The surface we are looking at belongs to a viral major tail protein. It offers an exposed beta-strand, a hydrophobic patch beside it, and a rim of mostly polar loops. Our binder, a miniprotein of 63 residues, covers it with its third strand and its first helix.

Here is the target: MAKKSDSFFIRAQVTVSGVTYGQTEIDLGSFVNLGVSKSTLLRIHNVQAQYLDNSDPSAMIYYDGGIPGGKLTWQLTTQTQSALIGGRRQVIHHRTGRYSQASTTGVLVQNADDTADMNPQEWQQGYLIGVETLFLGADSSATWDSGDVDINVVLECTLENATQASATALALSQQ

And here is the starting binder: SEYRQYIFRRDGRVFVQYQEFDDNGRLKMNHYEIEMSERLYRRSRRDIIDVVRSRGAPLRIDN

Backbone model:
């Protein structure tokens, strides 16, 4: 698919405190048009993420002592959520960071990151967005002795025109 | 919490930011930021400003 515009980048952040689902709204209303004379859609071509200590981006993150491993999971959805929903049509990206550590000292032994669910950068045409808001949500399976964790996401996006009929159909399917 | 919005330029790119500050005026969270070319900004400027202002949070636009 040919891009309609120059690539532009959206950075978004959600902070995870303990084991409570957190969510940030990403307002796309500046680009996904609400019925003005032309219909514009946003296409996501790439999604990248970093998991950082909220207070010190150079520090390692680690769970409380006594926890041998856990998961830090986040999602991009087309509808607001109160929990991780995995495998549902509203999910346009889902990613899990897995952490193993020495359970008594909190020393990190290994981490891994995987994107076994929706992954726009692995599809020929990325993922087309017809809604005005995306939701970046995250949760953790355990508490972090290192402190709160920031999930920082970067989206590579382009804009493209669509017929009013096709833009409306897409928007309805993403609600 | 207080929310603030900025539109500014840096290194030839245009940035639109939405930030949350705590009761002490310290940055609590960078909710999102959009980085785009000047060409895309000029193409979309009216819609960007209209949407940003409709959110109701104070907006600062720098050259």
């Amino acid at each position: 698919m040919a891009k309609k515009s120059d690539s532009f980048f959206i950075r978004a952040q959600v902070t995870v405190s303990g084991v409570t689902y957190g969510q940030t709204e990403i307002d796309l209303g500046s680009f996904v048009n609400l019925g003005v004379s032309k219909s514009t859609l946003l296409r996501i071509h790439n999604v990248q993420a970093q998991y950082l200590d909220n207070s010190d981006p150079s520090a390692m993150i680690y769970y409380d002592g006594g926890i041998p491993g856990g998961k830090l999971t986040w999602q991009l959805t087309t509808q607001t959520q109160s929990a991780l929903i995995g495998g549902r049509r509203q999910v346009i990206h889902h990613r899990t960071g897995r952490y193993s550590q020495a359970s008594t000292t909190g020393v990190l032994v290994q981490n891994a990151d995987d994107t076994a669910d929706m992954n726009p950068q692995e599809w020929q045409q990325g993922y087309l967005i017809g809604v005005e808001t995306l939701f970046l949500g995250a949760d953790s399976s355990a508490t972090w002795d290192s402190g709160d964790v920031d999930i920082n996401v970067v989206l590579e996006c382009t804009l493209e025109n669509a017929t009013q009929a096709s833009a409306t159909a897409l928007a309805l399917s993403q609600q | 919490s207080e929310y603030r919005q900025y539109i500014f330029r840096r290194d030839g790119r245009v940035f639109v930011q939405y930030q949350e500050f705590d009761d002490n005026g310290r940055l609590k969270m960078n909710h999102y930021e959009i980085e785009m070319s000047e060409r895309l900004y000029r193409r979309s400027r009216r819609d960007i400003i209209d949407v940003v202002r409709s959110r109701g949070a104070p907006l600062r636009i720098d050259n």

Every structure and every effect we discuss is a computed prediction, and none has been checked by experiment. Each round mutates the working design, meaning the best binder so far, and is judged against it.

## Round 1: D47R

Introduced into this binder, D47R is a large setback for predicted binding. The binder's D47 sits on the helix and only grazes S30 and N33 in a target loop. With arginine there, the binder can no longer be placed reliably. We have reversed a charge and lengthened a side chain, but such faint contacts do not explain so large a loss. We keep the starting design.

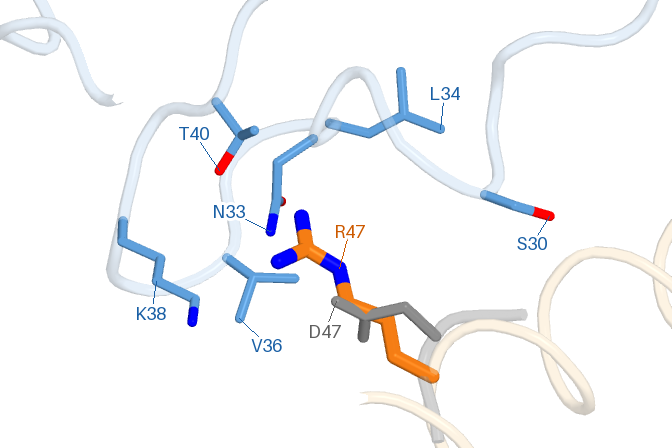
D47R laid onto the earlier pose, with the old side chain gray, the new one orange, and target residues, including S30 and N33, blue. Dashes in these pictures mark polar contacts in a single prediction; the description keeps to bonds found in a majority of the models.

## Round 2: I34V

The I34V variant shows much poorer predicted binding. From the binder's third strand, I34 reaches into the hydrophobic patch formed by the target's F8, I10 and F31. Valine is just one carbon smaller, yet no convincing complex emerges. The likely lesson is that this patch needs to be filled closely, so isoleucine stays.

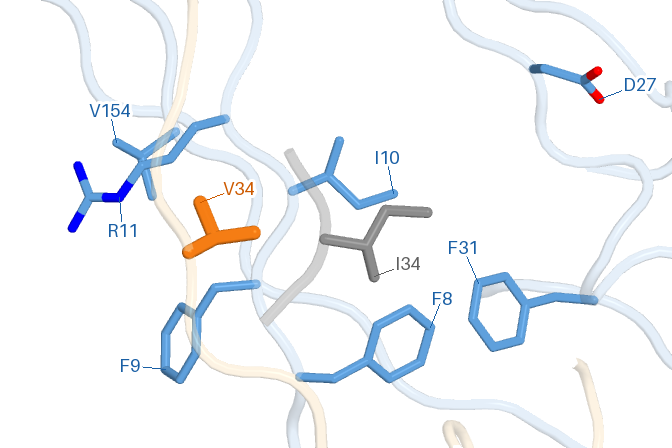
I34V laid onto the earlier pose, among target residues including F8, I10 and F31.

## Round 3: R13T

Following R13T, the modelled complex is less stable. The binder's R13, on its second strand, only brushes the target's S7 and F9, and the threonine variant's position on the target is uncertain. The contacts offer little explanation here, and we keep arginine.

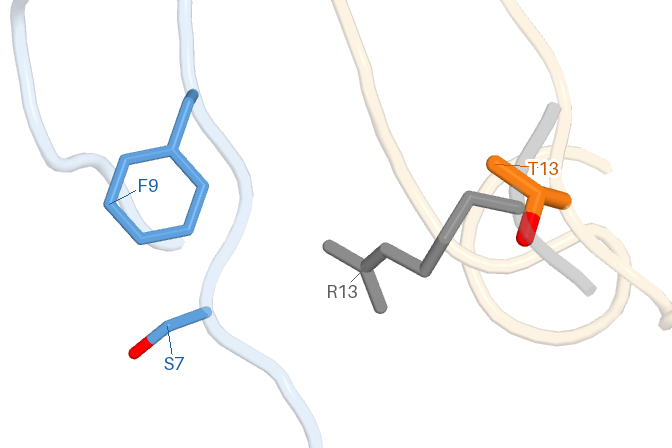
R13T beside the target's S7 and F9.

## Round 4: M29T

As far as predicted binding goes, M29T is detrimental. M29, on the binder's third strand, rests against the target's Q13. Threonine generally suits strands, but it may be too short to keep that contact, and the variant settles into no clear arrangement. Methionine remains.

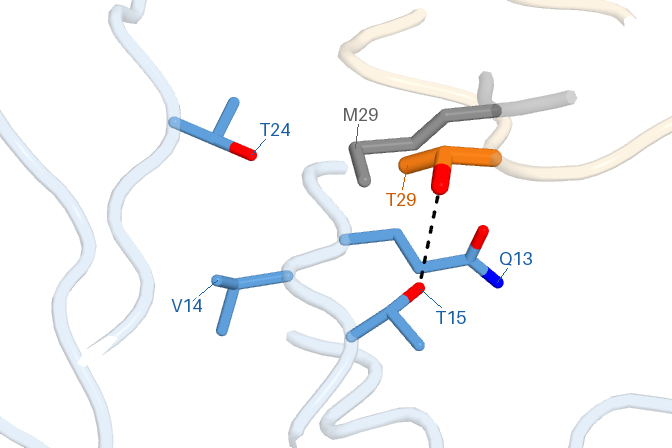
M29T with the target's Q13, V14, T15 and T24.

## Round 5: L40A

Applied to this binder, L40A is predicted to be strongly detrimental to binding. L40 extends from the binder's helix onto the target's F8. Alanine removes most of that side chain, presumably leaving the aromatic ring poorly covered, and the docking becomes unreliable. We leave this mutation behind.

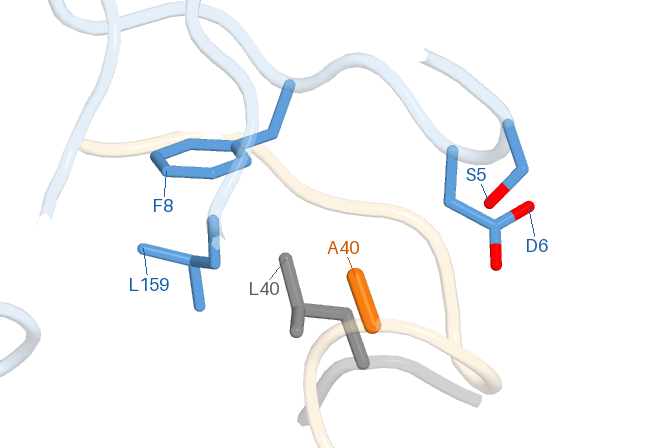
L40A near the target's S5, D6, F8 and L159.

## Round 6: H31N

H31N is a major setback for modelled binding. The binder's H31 helps pair its third strand with the target's strand, through a hydrogen bond between its backbone and that of the target's Q13. Asparagine could in principle make the same bond, yet no dependable complex forms. Perhaps its weaker preference for strands unsettles the pairing. Histidine stays.

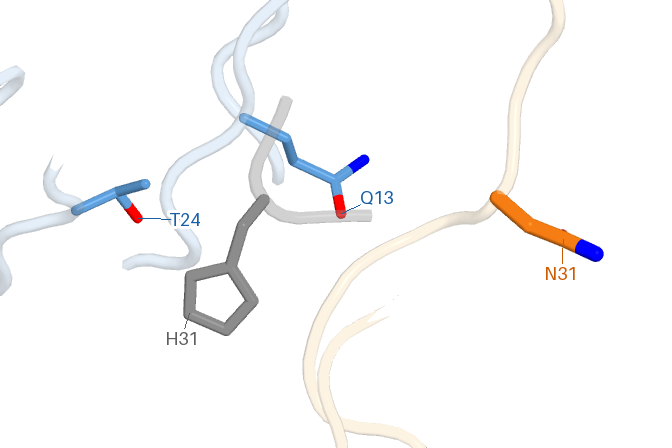
H31N laid onto the earlier pose, next to the target's Q13 and T24.

## Round 7: V51Y

The V51Y variant shows far poorer computed binding. V51, on the binder's helix, lies against G29 and S30 of the target loop. Such small residues allow a close approach, and a rigid tyrosine ring may not fit the gap, though we have no trustworthy structure to check that against. We keep valine.

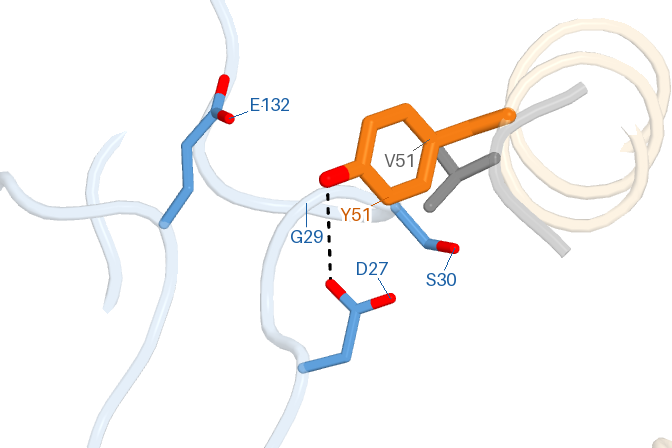
V51Y with the target's D27, G29, S30 and E132.

## Round 8: V51Q

Following V51Q, the complex is predicted to be about equally stable. Glutamine keeps valine's contacts with the target's G29 and S30, and also reaches the target's D27, lying against it and forming a hydrogen bond. So a longer side chain can fit, apparently if it is slim and flexible. The new bond may only repay the cost of taking polar groups out of water. The working design is unchanged.

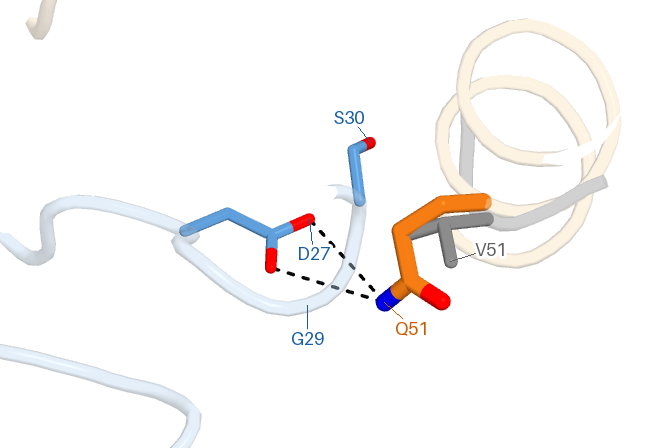
V51Q with the target's D27, G29 and S30.

## Round 9: E33Q

As far as binding the target goes, E33Q is expected to be highly detrimental. On the binder's third strand, E33 pairs with the backbone of the target's R11, lies along its side chain and forms a salt bridge with it. Glutamine has nearly the same shape without the charge, and the binder's placement becomes doubtful. That suggests the charge matters in this design, and glutamate stays.

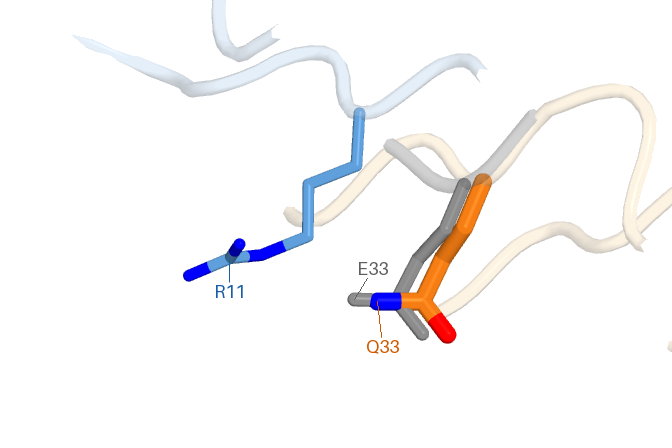
E33Q opposite the target's R11.

## Round 10: D47R+V52L

Applied together, D47R+V52L are predicted to be beneficial for binding. Both sit on the binder's helix. Where aspartate hardly met the target loop, R47 now hydrogen-bonds to the backbone of the target's G29 and V32 and rests on S30 and N33. Arginine's long reach and hydrogen-bond donors suit an exposed loop backbone. Binder position 52 makes no lasting target contact before or after.

Remember that D47R alone fared very badly. The difference between those two variants is V52L, which may adjust the helix's packing within the binder so that arginine can engage. We have not seen V52L alone, so we cannot divide up the gain. The pair enters the working design.

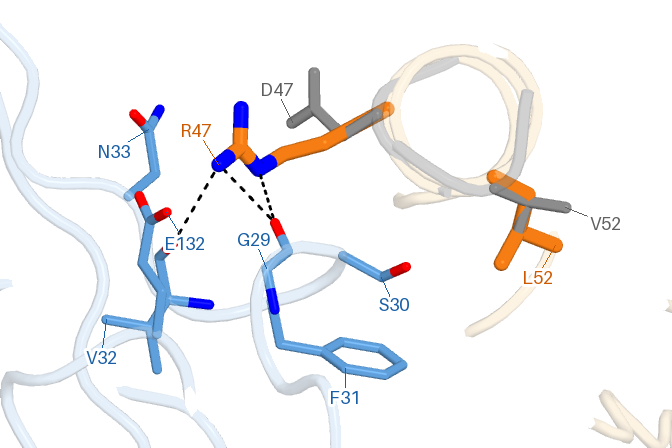
D47R+V52L with the target's G29 through N33 and E132.

## Round 11: S44L

Introduced into the new working design, S44L is an improvement for predicted binding. Serine at this helix position scarcely reaches the target's F31. Leucine settles against both F31 and the target's L159, while the binder's I48 gives up its own contact with F31. Covering more hydrophobic surface probably outweighs that loss, and we carry S44L forward.

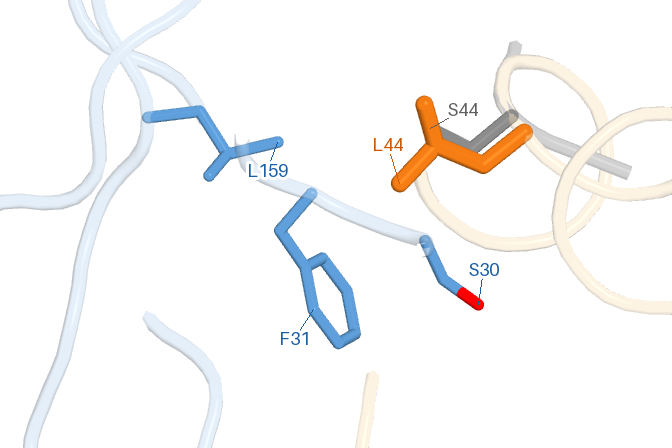
S44L with the target's S30, F31 and L159.

## Round 12: R47N+I48E

The R47N+I48E variant shows much weaker binding in the prediction. Going in, the binder's R47 bonds to the backbone of the target's G29 and lies on S30 and N33, while its neighbour I48 also meets S30. Afterwards, there is no well-defined complex. Asparagine may be too short, and glutamate brings a charge to a packing position, but either or both could be responsible. We take neither.

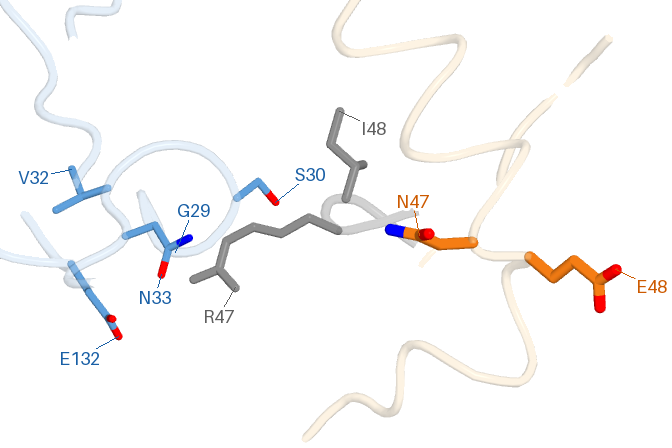
R47N+I48E laid onto the earlier pose, with target residues including G29, S30 and N33.

## Round 13: I34A+L40I

Following I34A+L40I, the computed complex is far less stable. In the working design, I34 meets the target's I10 and F31, and L40 covers the target's F8. We shrink one side chain and reshape the other, and the binder has no reliable seat. Given I34V, alanine is a natural suspect, although this pair cannot isolate its effect. Both are dropped.

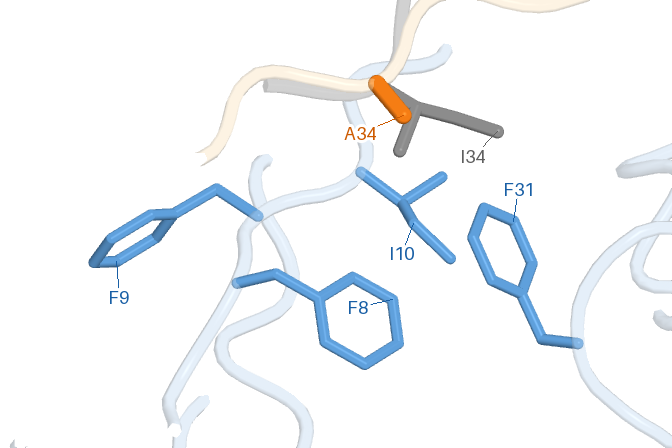
I34A with the target's F8, F9, I10 and F31.

## Round 14: E33D+I48T

For predicted binding, E33D+I48T is severely detrimental. At this stage, the binder's E33 holds the target's R11 through backbone pairing alone, and I48 leans on the target's S30. Aspartate keeps the charge but suits strands less well, and threonine is smaller and more polar than isoleucine. Either could matter, and the modelled complex is too uncertain to say more. The working design stands.

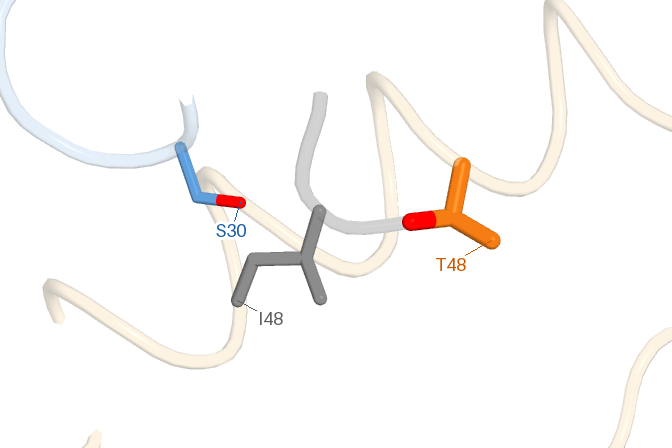
I48T next to the target's S30.

## Round 15: R55M

Applied to this binder, R55M is predicted to be roughly neutral for binding. R55, on the binder's helix, lies against the target's D27 and forms a salt bridge with it. Methionine keeps the contact without the bridge, and elsewhere the binder's R43 gains a hydrogen bond to the backbone of the target's K4. The bridge may be dispensable, or the new bond may compensate. We retain arginine.

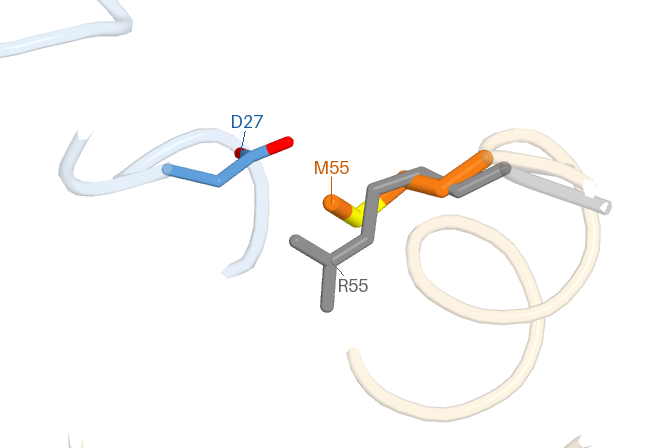
R55M beside the target's D27.

## Round 16: N30V

Introduced into the working design, N30V is a large improvement for predicted binding. On the binder's third strand, N30 makes a backbone hydrogen bond with the target's Q13, whereas valine only skims that residue. Elsewhere, the binder's V51 gains contact with the target's S30, and R55 loses its packing against the target's D27. These shifts hardly explain the gain. Valine favors strands much more than asparagine does, so it may steady the pairing strand. We keep it.

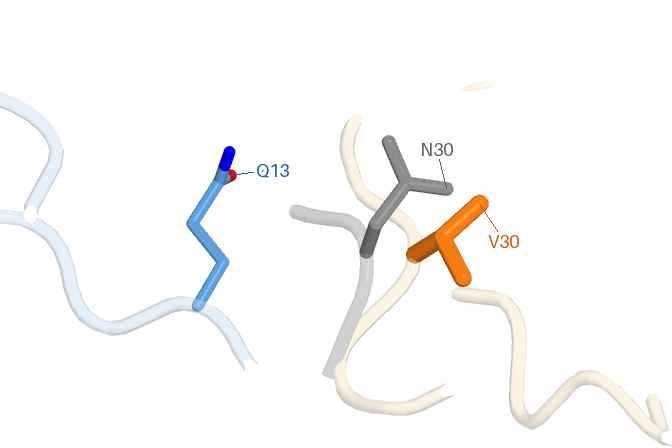
N30V near the target's Q13.

## What this target wants

The best design overall carries N30V+S44L+D47R+V52L and is predicted to bind far better than the start, with a confidently modelled interface.

Here is its sequence: SEYRQYIFRRDGRVFVQYQEFDDNGRLKMVHYEIEMSERLYRRLRRRIIDVLRSRGAPLRIDN

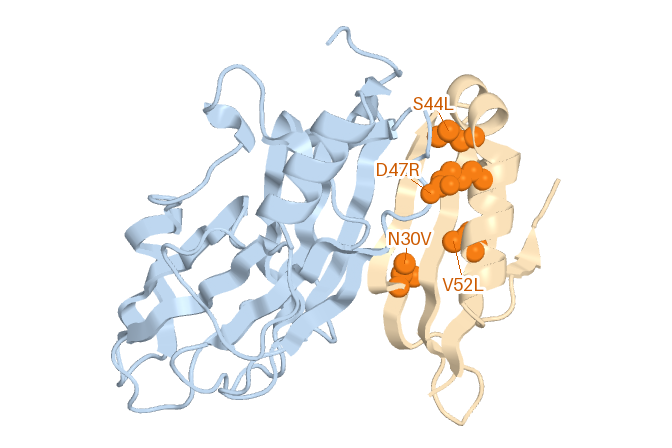
The whole final complex, with the target pale blue, the binder pale orange, and the side chains that differ from the start as orange spheres.

The predictions favor a binder strand whose positions 31, 33 and 35 pair with the backbone of the target's Q13, R11 and F9. Along it, they prefer methionine at 29, strand-forming valine at 30, histidine at 31 and glutamate at 33, with Y32 resting on the target's A12, I26 and D27. They also favor full-sized hydrophobic side chains, the binder's I34, L40 and L44, over the target's F8, I10, F31 and L159.

Against the target loop, they favor binder arginine at 47 when leucine accompanies it at 52, and support keeping I48, although that was only ever changed in pairs. Position 51 accepts valine or glutamine, and 55 arginine or methionine. What they discourage in the binder is trimming the side chains at 34 or 40, removing the charge at 33, putting threonine at 13 or 29 or asparagine at 30 or 31, and placing a bulky ring at 51.